Student: The target is the Arabidopsis thaliana F-box protein At5g18160: MDKQDEKKQGTTKSSSTLTTRCSHGNHISQSNSIPLDITIEILSRLPAKSIVRSRSVSKLWSSITTTPEFIKHRSKKTSPPCVLLIFRKHDKLIVFSSPQHQNTYSHVQDYHIEIPKNGFIRRLDSVHGLICLEGSKQLVICNPTLKRFFPLPEPQGTGDEYNVGGFLGYEPIEGKYKALCIVRGWNTQVLTLEIQESWRVTKPGYTHWPTKDTGRCINGVIYYKAIIFDRVPRHVIFGFDLRYEEFTHIEFPMRNYDRFLMVSYEGRLALISSTSSVVEIWSLEDAGNRKWSYEQFHLCLPPNTSLKGVIDAGELIYTGFSLNRSFCVVYFDPKKNNIRETKFQGIADNQIWQPDRLGFDLVNDFYVLPNHIESFISF

The starting binder is a nanobody: EVQLVESGGRLVRTGGSLRLSCAASGFTFSDYYMGWFRQAPGKEREVVALIYWSGNSTFHADFVKGRFTISRDNAKNTVYLQMNSLKPEDTAVYYCARPETIDYETGKEDYWGQGTQVTVSS

This is the structural model for those sequences.
Amino acid sequence: MDKQDEKKQGTTKSSSTLTTRCSHGNHISQSNSIPLDITIEILSRLPAKSIVRSRSVSKLWSSITTTPEFIKHRSKKTSPPCVLLIFRKHDKLIVFSSPQHQNTYSHVQDYHIEIPKNGFIRRLDSVHGLICLEGSKQLVICNPTLKRFFPLPEPQGTGDEYNVGGFLGYEPIEGKYKALCIVRGWNTQVLTLEIQESWRVTKPGYTHWPTKDTGRCINGVIYYKAIIFDRVPRHVIFGFDLRYEEFTHIEFPMRNYDRFLMVSYEGRLALISSTSSVVEIWSLEDAGNRKWSYEQFHLCLPPNTSLKGVIDAGELIYTGFSLNRSFCVVYFDPKKNNIRETKFQGIADNQIWQPDRLGFDLVNDFYVLPNHIESFISF
Amino acid sequence: EVQLVESGGRLVRTGGSLRLSCAASGFTFSDYYMGWFRQAPGKEREVVALIYWSGNSTFHADFVKGRFTISRDNAKNTVYLQMNSLKPEDTAVYYCARPETIDYETGKEDYWGQGTQVTVSS
């Protein structure tokens, strides 16, 4: 915030967004002032767009809406979840949001990212309203609600060559975000996302390499696929408990684990594989006893769609492009055995498929982040 | 279609050195860890070394530690195996792989090259 935004000292006496808030009168202000608790309640009822706008035009509103009390109070109010649709063209991410179960969408923002030296981007997920992006030497937290980036400190031991795999998690009991990173494929560190925190080295019990797949934060545990090295390299699911900062690992219930997307399904860790006609779901019932349940469902998908995730209501979400470049989103409810297809006109036409100056139209990747919610937290 | 093409296998004397190369195509090479495996006559295929997609973390089997070094060049889509202090026991067909599983008994879910013969004479 610069000094031009500090006009609230003379704060425009007209700038109170609460009808009874007095900007400068001493005795009148106190007799007409709204208590902080009431002010938080009033402001927390505004749409997210209005809250974000108010932070940029009023120092008082910025100070109130950034407090832990406000953020905690607002987080108790449910906002409708949305799906973030993210398309990558080289070093640019093009982000749209769509309310779940609707065919409408809006452009959120374009982001420019650093492509790591080794040339790939993986792991996008929305974790309690925040997204973790992998930069060349650090992780970067994106808050789409605030349209802001928060670069994290550089992890220990990155040196001149950067290769950091990173996961964001949310610990719901203490209400804290934590990031887990693996530096150089073996050095595991954790960071609590608070202003003055630094990376702490952890001891996972096994040297391990995370795979390219998206991790998932479920009930305060970050789950991710990895290779461990004890006697013979093997694939497992690592779990990192965010409250106790302890590692566990879980064996896959099948050999072809790479075909299965790791998700939260009905509040449990699940592994889902889908063809155009068959869905298989393995749900973890008991990690300690390695107990999984298995279900199979039949469906008929439109061509060129693929499984991208699961919304909290228990529906599977698929996306793809039709032959005419229409972007398609499909929701499948396994319990009701119904499919709903939504087509988005224009979402890909002018921004995603535009050729570069050499005539190449390159969409490298696209990502679907279900269950995205508002977050007003900043760091 | 995934293709892995090994090269560099030949006859070498005990104590000699050899560098194997594997050219990869048909996939985004830098997204995957890669490996070298070997199969001696009458024996099962075994892992020799694995390399993380960045190239900065590796696994080497105990029987090759200190002698073999796996590396990769993501700009050239190539994985290498530098083999030093070769022994007659290292005689085998060496395979480049993109492992989908590390269960060598099945092998069906992994992508393999056609192999390159290394022969170490006494």

How does it sit?

Tutor: Binder Y33, L50, Y52 and F59 cover a largely hydrophobic patch formed by target W209, I227, F229 and P233. Binder W53 lies against target F120, R122, P210 and T211, while binder D103 forms a salt bridge with target R255. Numbering is sequential along each chain, not an antibody scheme. All structures and binding outcomes here are computed predictions, not measurements.

Student: What is the verdict on N56→L in CDR2?

Tutor: Neutral, by prediction. Leucine rests against target R184 as asparagine does. The pose shifts, so binder S30 and D31 gain hydrogen bonds to target N163 while binder Y32 loses target K212. The start remains the working design.

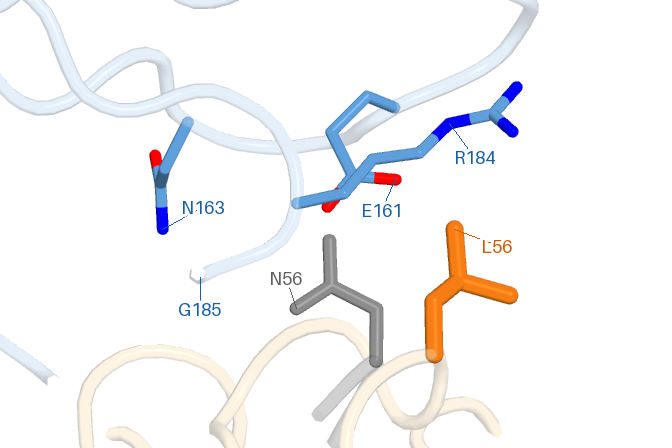
N56→L near target E161, N163 and R184, with the old side chain gray, the new one orange and target residues blue. Here and below, any dashes link polar atoms that lie close in one sampled model; a bond that most other predictions lack is treated as absent in the text.

Student: Does W53→F + E109→W retain less affinity than the working design?

Tutor: Yes, it is predicted to retain less. Phenylalanine shrinks a well-contacted ring, and tryptophan replaces a CDR3 glutamate that only grazes target R255 and N256. No reliable pose emerges, and neither substitution can be blamed alone.

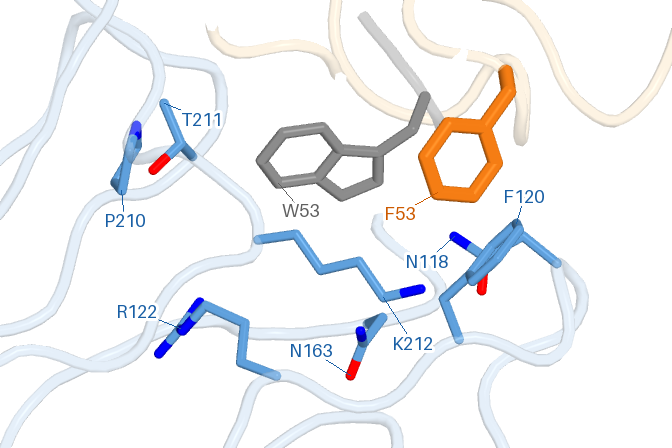
W53→F among target F120, R122, P210 and T211.

Student: Is L50→M + N56→D likely to make the binder stickier?

Tutor: Yes, it is predicted to be stickier, and both substitutions enter the working design. In CDR2, methionine keeps leucine's contacts with target W209 and P233 and also reaches I227 and F229. Aspartate stays against target R184. A flexible hydrophobic chain may fill the patch better, and a negative charge may suit the arginine, but their contributions cannot be separated.

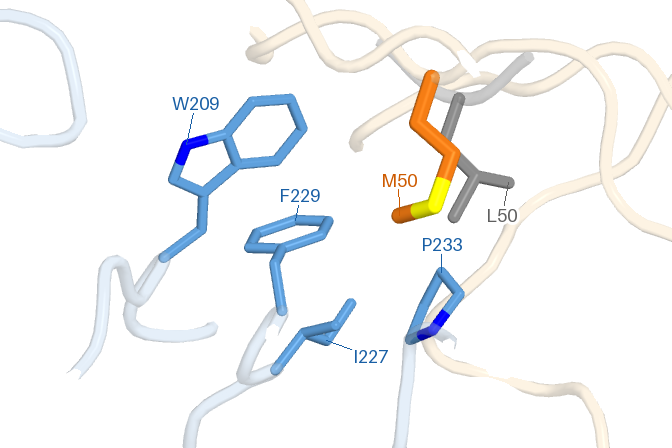
L50→M beside target W209, I227, F229 and P233.

Student: Does M50→Q + D56→N reduce binding?

Tutor: Yes, predicted binding falls sharply, with no dependable pose. Glutamine puts a polar amide where methionine meets the hydrophobic patch, and asparagine removes the charge beside target R184. Either could contribute.

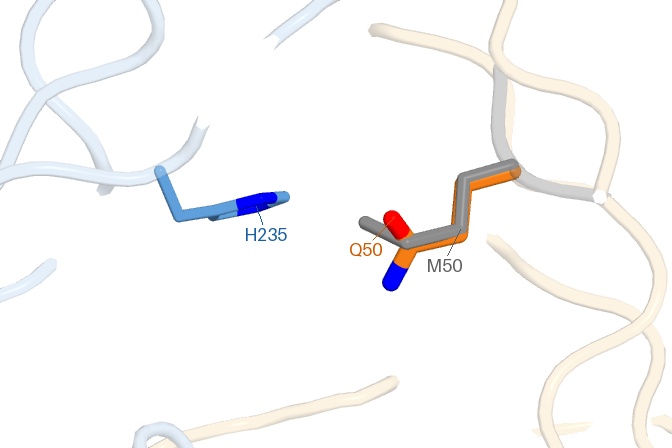
M50→Q near target H235, with the old binder laid onto the new pose.

Student: Should M50→F + D56→N be considered a gain-of-binding design?

Tutor: No, it loses heavily in the model, and its placement is uncertain. Phenylalanine is hydrophobic, but its rigid ring may not fit where methionine lies among target W209, I227, F229 and P233. The accompanying D56→N clouds that inference.

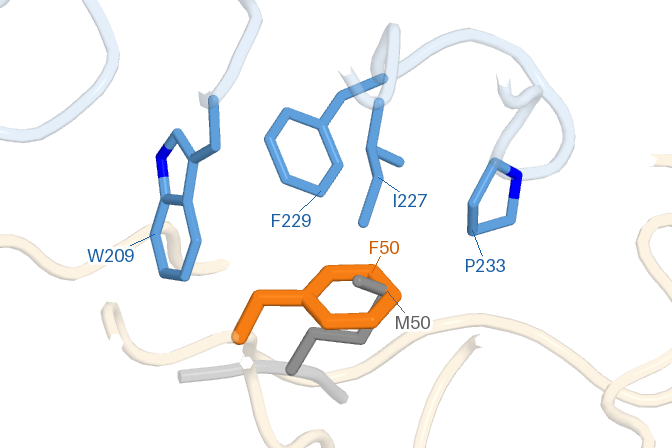
M50→F beside target W209, I227, F229 and P233.

Student: Would W53→D likely compromise the binder's hold?

Tutor: Yes, the predicted hold is far weaker. In the working design, this CDR2 tryptophan touches target N163 and K212. Aspartate could in principle pair with the lysine, but no convincing pose forms, suggesting that the large ring matters more.

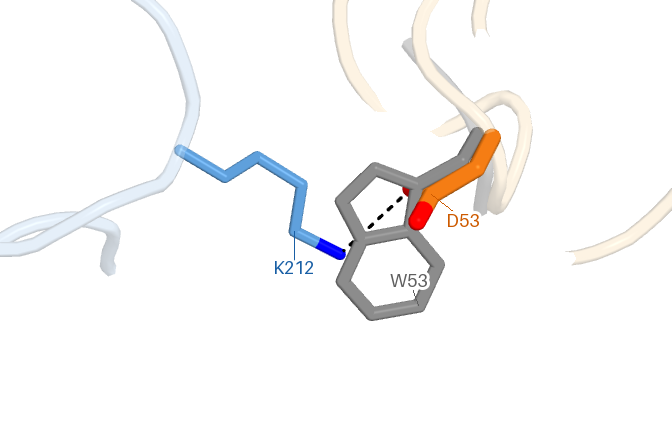
W53→D near target K212, with the old binder laid onto the new pose.

Student: And the verdict on I51→N + D56→N?

Tutor: Strongly detrimental, by prediction, with no settled pose. Binder I51 only brushes target W209, so its contacts explain little. A polar replacement may disturb the packing that supports CDR2, though D56 is again lost too.

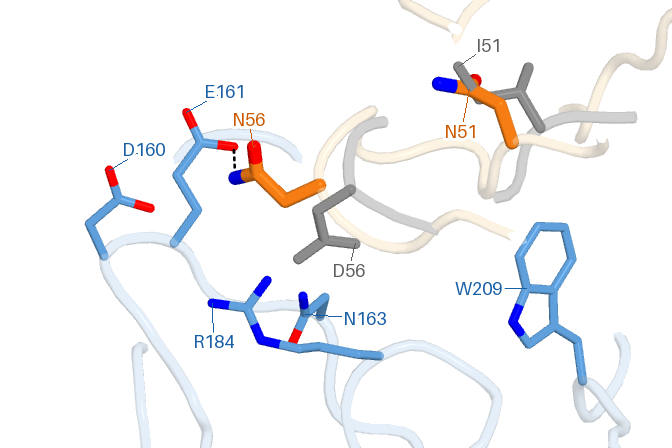
I51→N + D56→N with target E161, N163, R184 and W209.

Student: Does Y104→F in CDR3 retain less affinity than the working design?

Tutor: No, it is predicted to hold far more, and it is carried forward. Tyrosine contacts only target H235, whereas phenylalanine also meets I227, P233 and R234. Binder I102 gains a backbone hydrogen bond to target H235, and binder D103 regains its salt bridge with target R255. Shedding the hydroxyl probably lets the ring settle against the nonpolar surface, drawing the loop along.

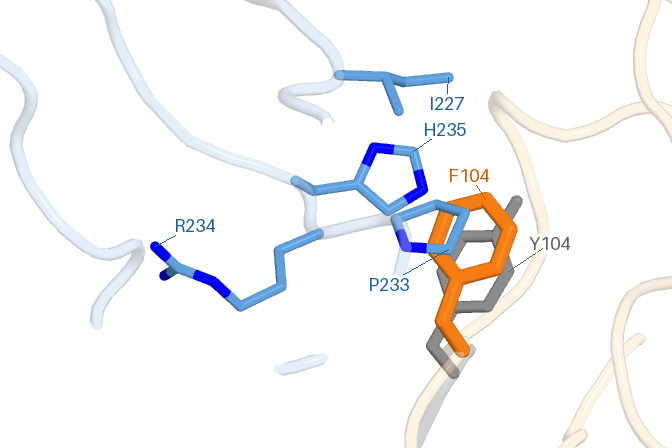
Y104→F beside target I227, P233, R234 and H235.

Student: Is S30→W in CDR1 likely to make the binder stickier?

Tutor: No, modelled binding is about unchanged, so serine stays. Tryptophan keeps the hydrogen bond to the backbone of target N118 and spreads over K117, N118, G119 and Y162. Extra contact with this rather polar region apparently adds little.

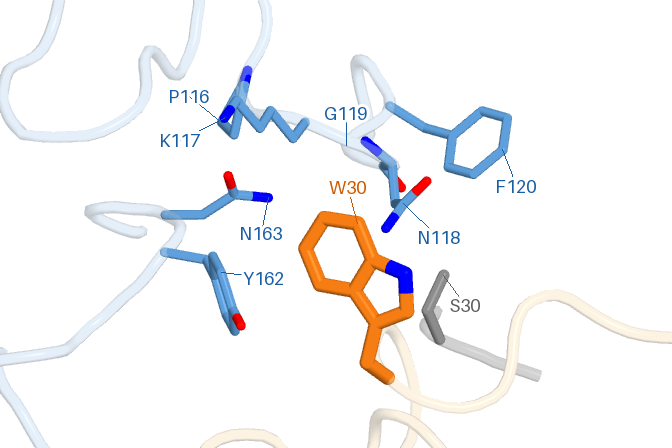
S30→W near target K117, N118, G119 and Y162.

Student: Does F59→Y in CDR2 reduce binding?

Tutor: No, predicted binding holds, and the working design is unchanged. Both rings lie against target F229 and P233. Tyrosine adds a hydrogen bond to the backbone of target R231, which may only repay the cost of taking its hydroxyl out of water.

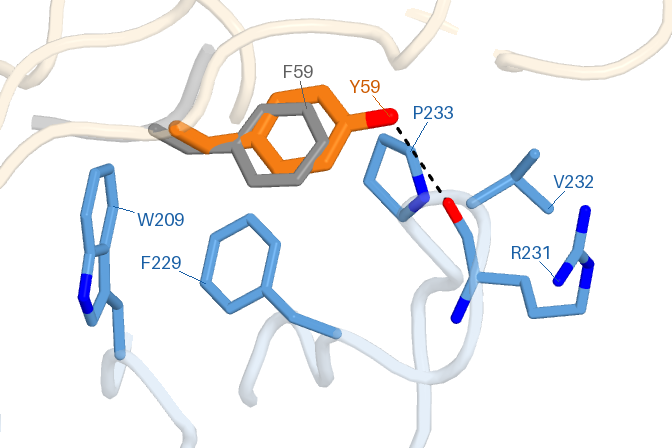
F59→Y beside target F229, R231 and P233.

Student: Does F59→L count as a gain of binding?

Tutor: No, it is a large predicted loss, without a trustworthy pose. Leucine remains hydrophobic but lacks the broad aromatic face that target F229 and P233 seem to need.

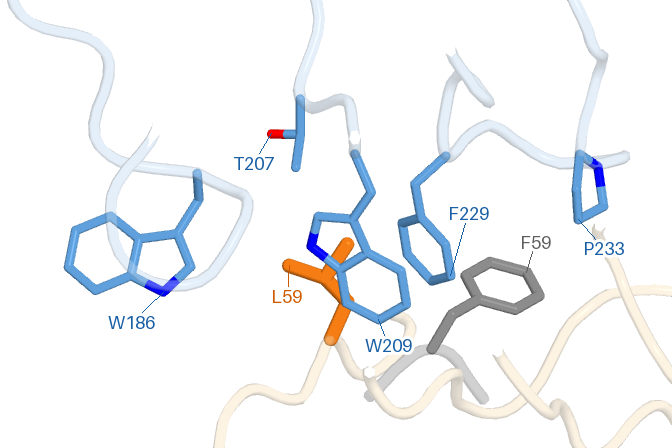
F59→L near target W209, F229 and P233.

Student: Would F59→W compromise the hold?

Tutor: Unlikely; the hold is expected to tighten slightly, and W59 joins the working design. Tryptophan meets the same target residues as phenylalanine, F229 and P233, perhaps covering them a little more fully.

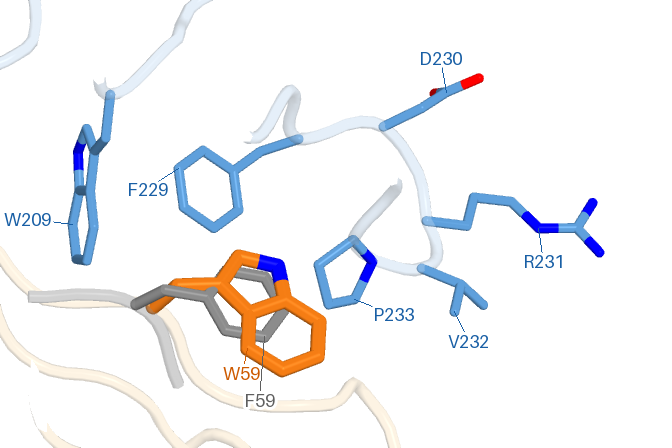
F59→W beside target W209, F229 and P233.

Student: What is the verdict on D31→M in CDR1?

Tutor: Neutral in the model, so it is not kept. Methionine retains the contact with target F120, reaches K212 and adds a backbone hydrogen bond to R122. Elsewhere, binder D56 loses the salt bridge it makes with target R184 in the working design, possibly offsetting those gains.

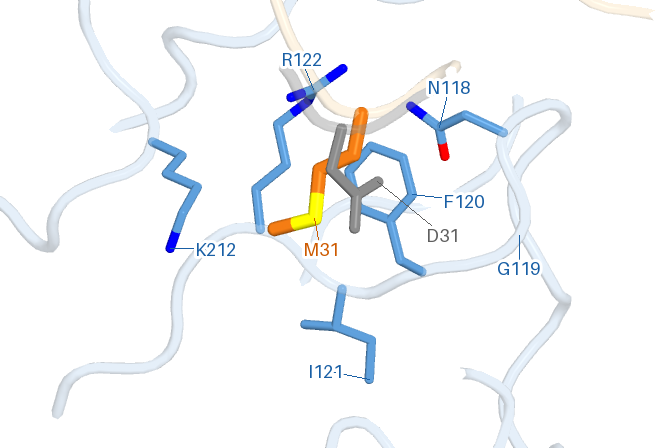
D31→M near target F120, R122 and K212.

Student: Does D31→Y + Y33→F retain less affinity than the working design?

Tutor: No, predicted affinity is about the same, and neither is adopted. Binder Y31 extends from target F120 to G119, K212 and N364, hydrogen bonding to the G119 backbone. Binder F33 keeps target W209 and I227 but gives up tyrosine's hydrogen bond to the P210 backbone. Salt bridges to target R184 and R259 disappear while one to D258 forms, so gains and losses may cancel.

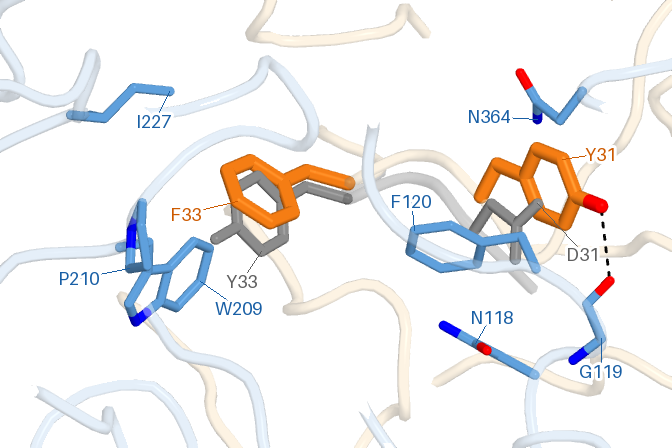
D31→Y + Y33→F with target G119, F120, W209, P210 and I227.

Student: Which design ranks highest overall?

Tutor: The one carrying L50→M + N56→D + F59→W + Y104→F, predicted to bind far better than the start, with a confidently modelled interface: EVQLVESGGRLVRTGGSLRLSCAASGFTFSDYYMGWFRQAPGKEREVVAMIYWSGDSTWHADFVKGRFTISRDNAKNTVYLQMNSLKPEDTAVYYCARPETIDFETGKEDYWGQGTQVTVSS

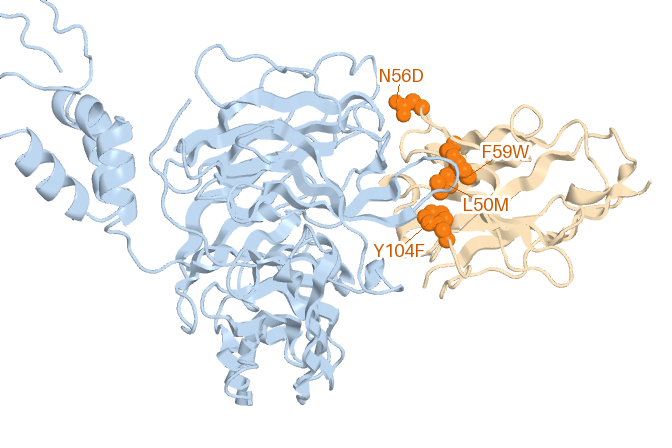
The whole final complex, with the target pale blue, the binder pale orange and side chains that differ from the start as orange spheres.

Student: What does this target want from a binder?

Tutor: The predictions favor hydrophobic cover over target W209, I227, F229 and P233. On the binder, that means phenylalanine rather than tyrosine at 104, an aromatic ring at 59, with tryptophan slightly ahead, and rings at 33 and 52, although nothing else is compared with a ring at those two. Methionine at 50 and aspartate at 56 are favored as a pair. Around this core, binder D56 meets target R184, binder D103 and E105 meet target R255, and binder D110 meets target R259, setting acids against arginines.

The predictions disfavor leucine at binder position 59 and aspartate at 53, where tryptophan is best kept. They also disfavor W53→F + E109→W and, at least alongside D56→N, glutamine or phenylalanine at 50 and asparagine at 51. Larger side chains at 30 and 31 add contacts without improving predicted binding.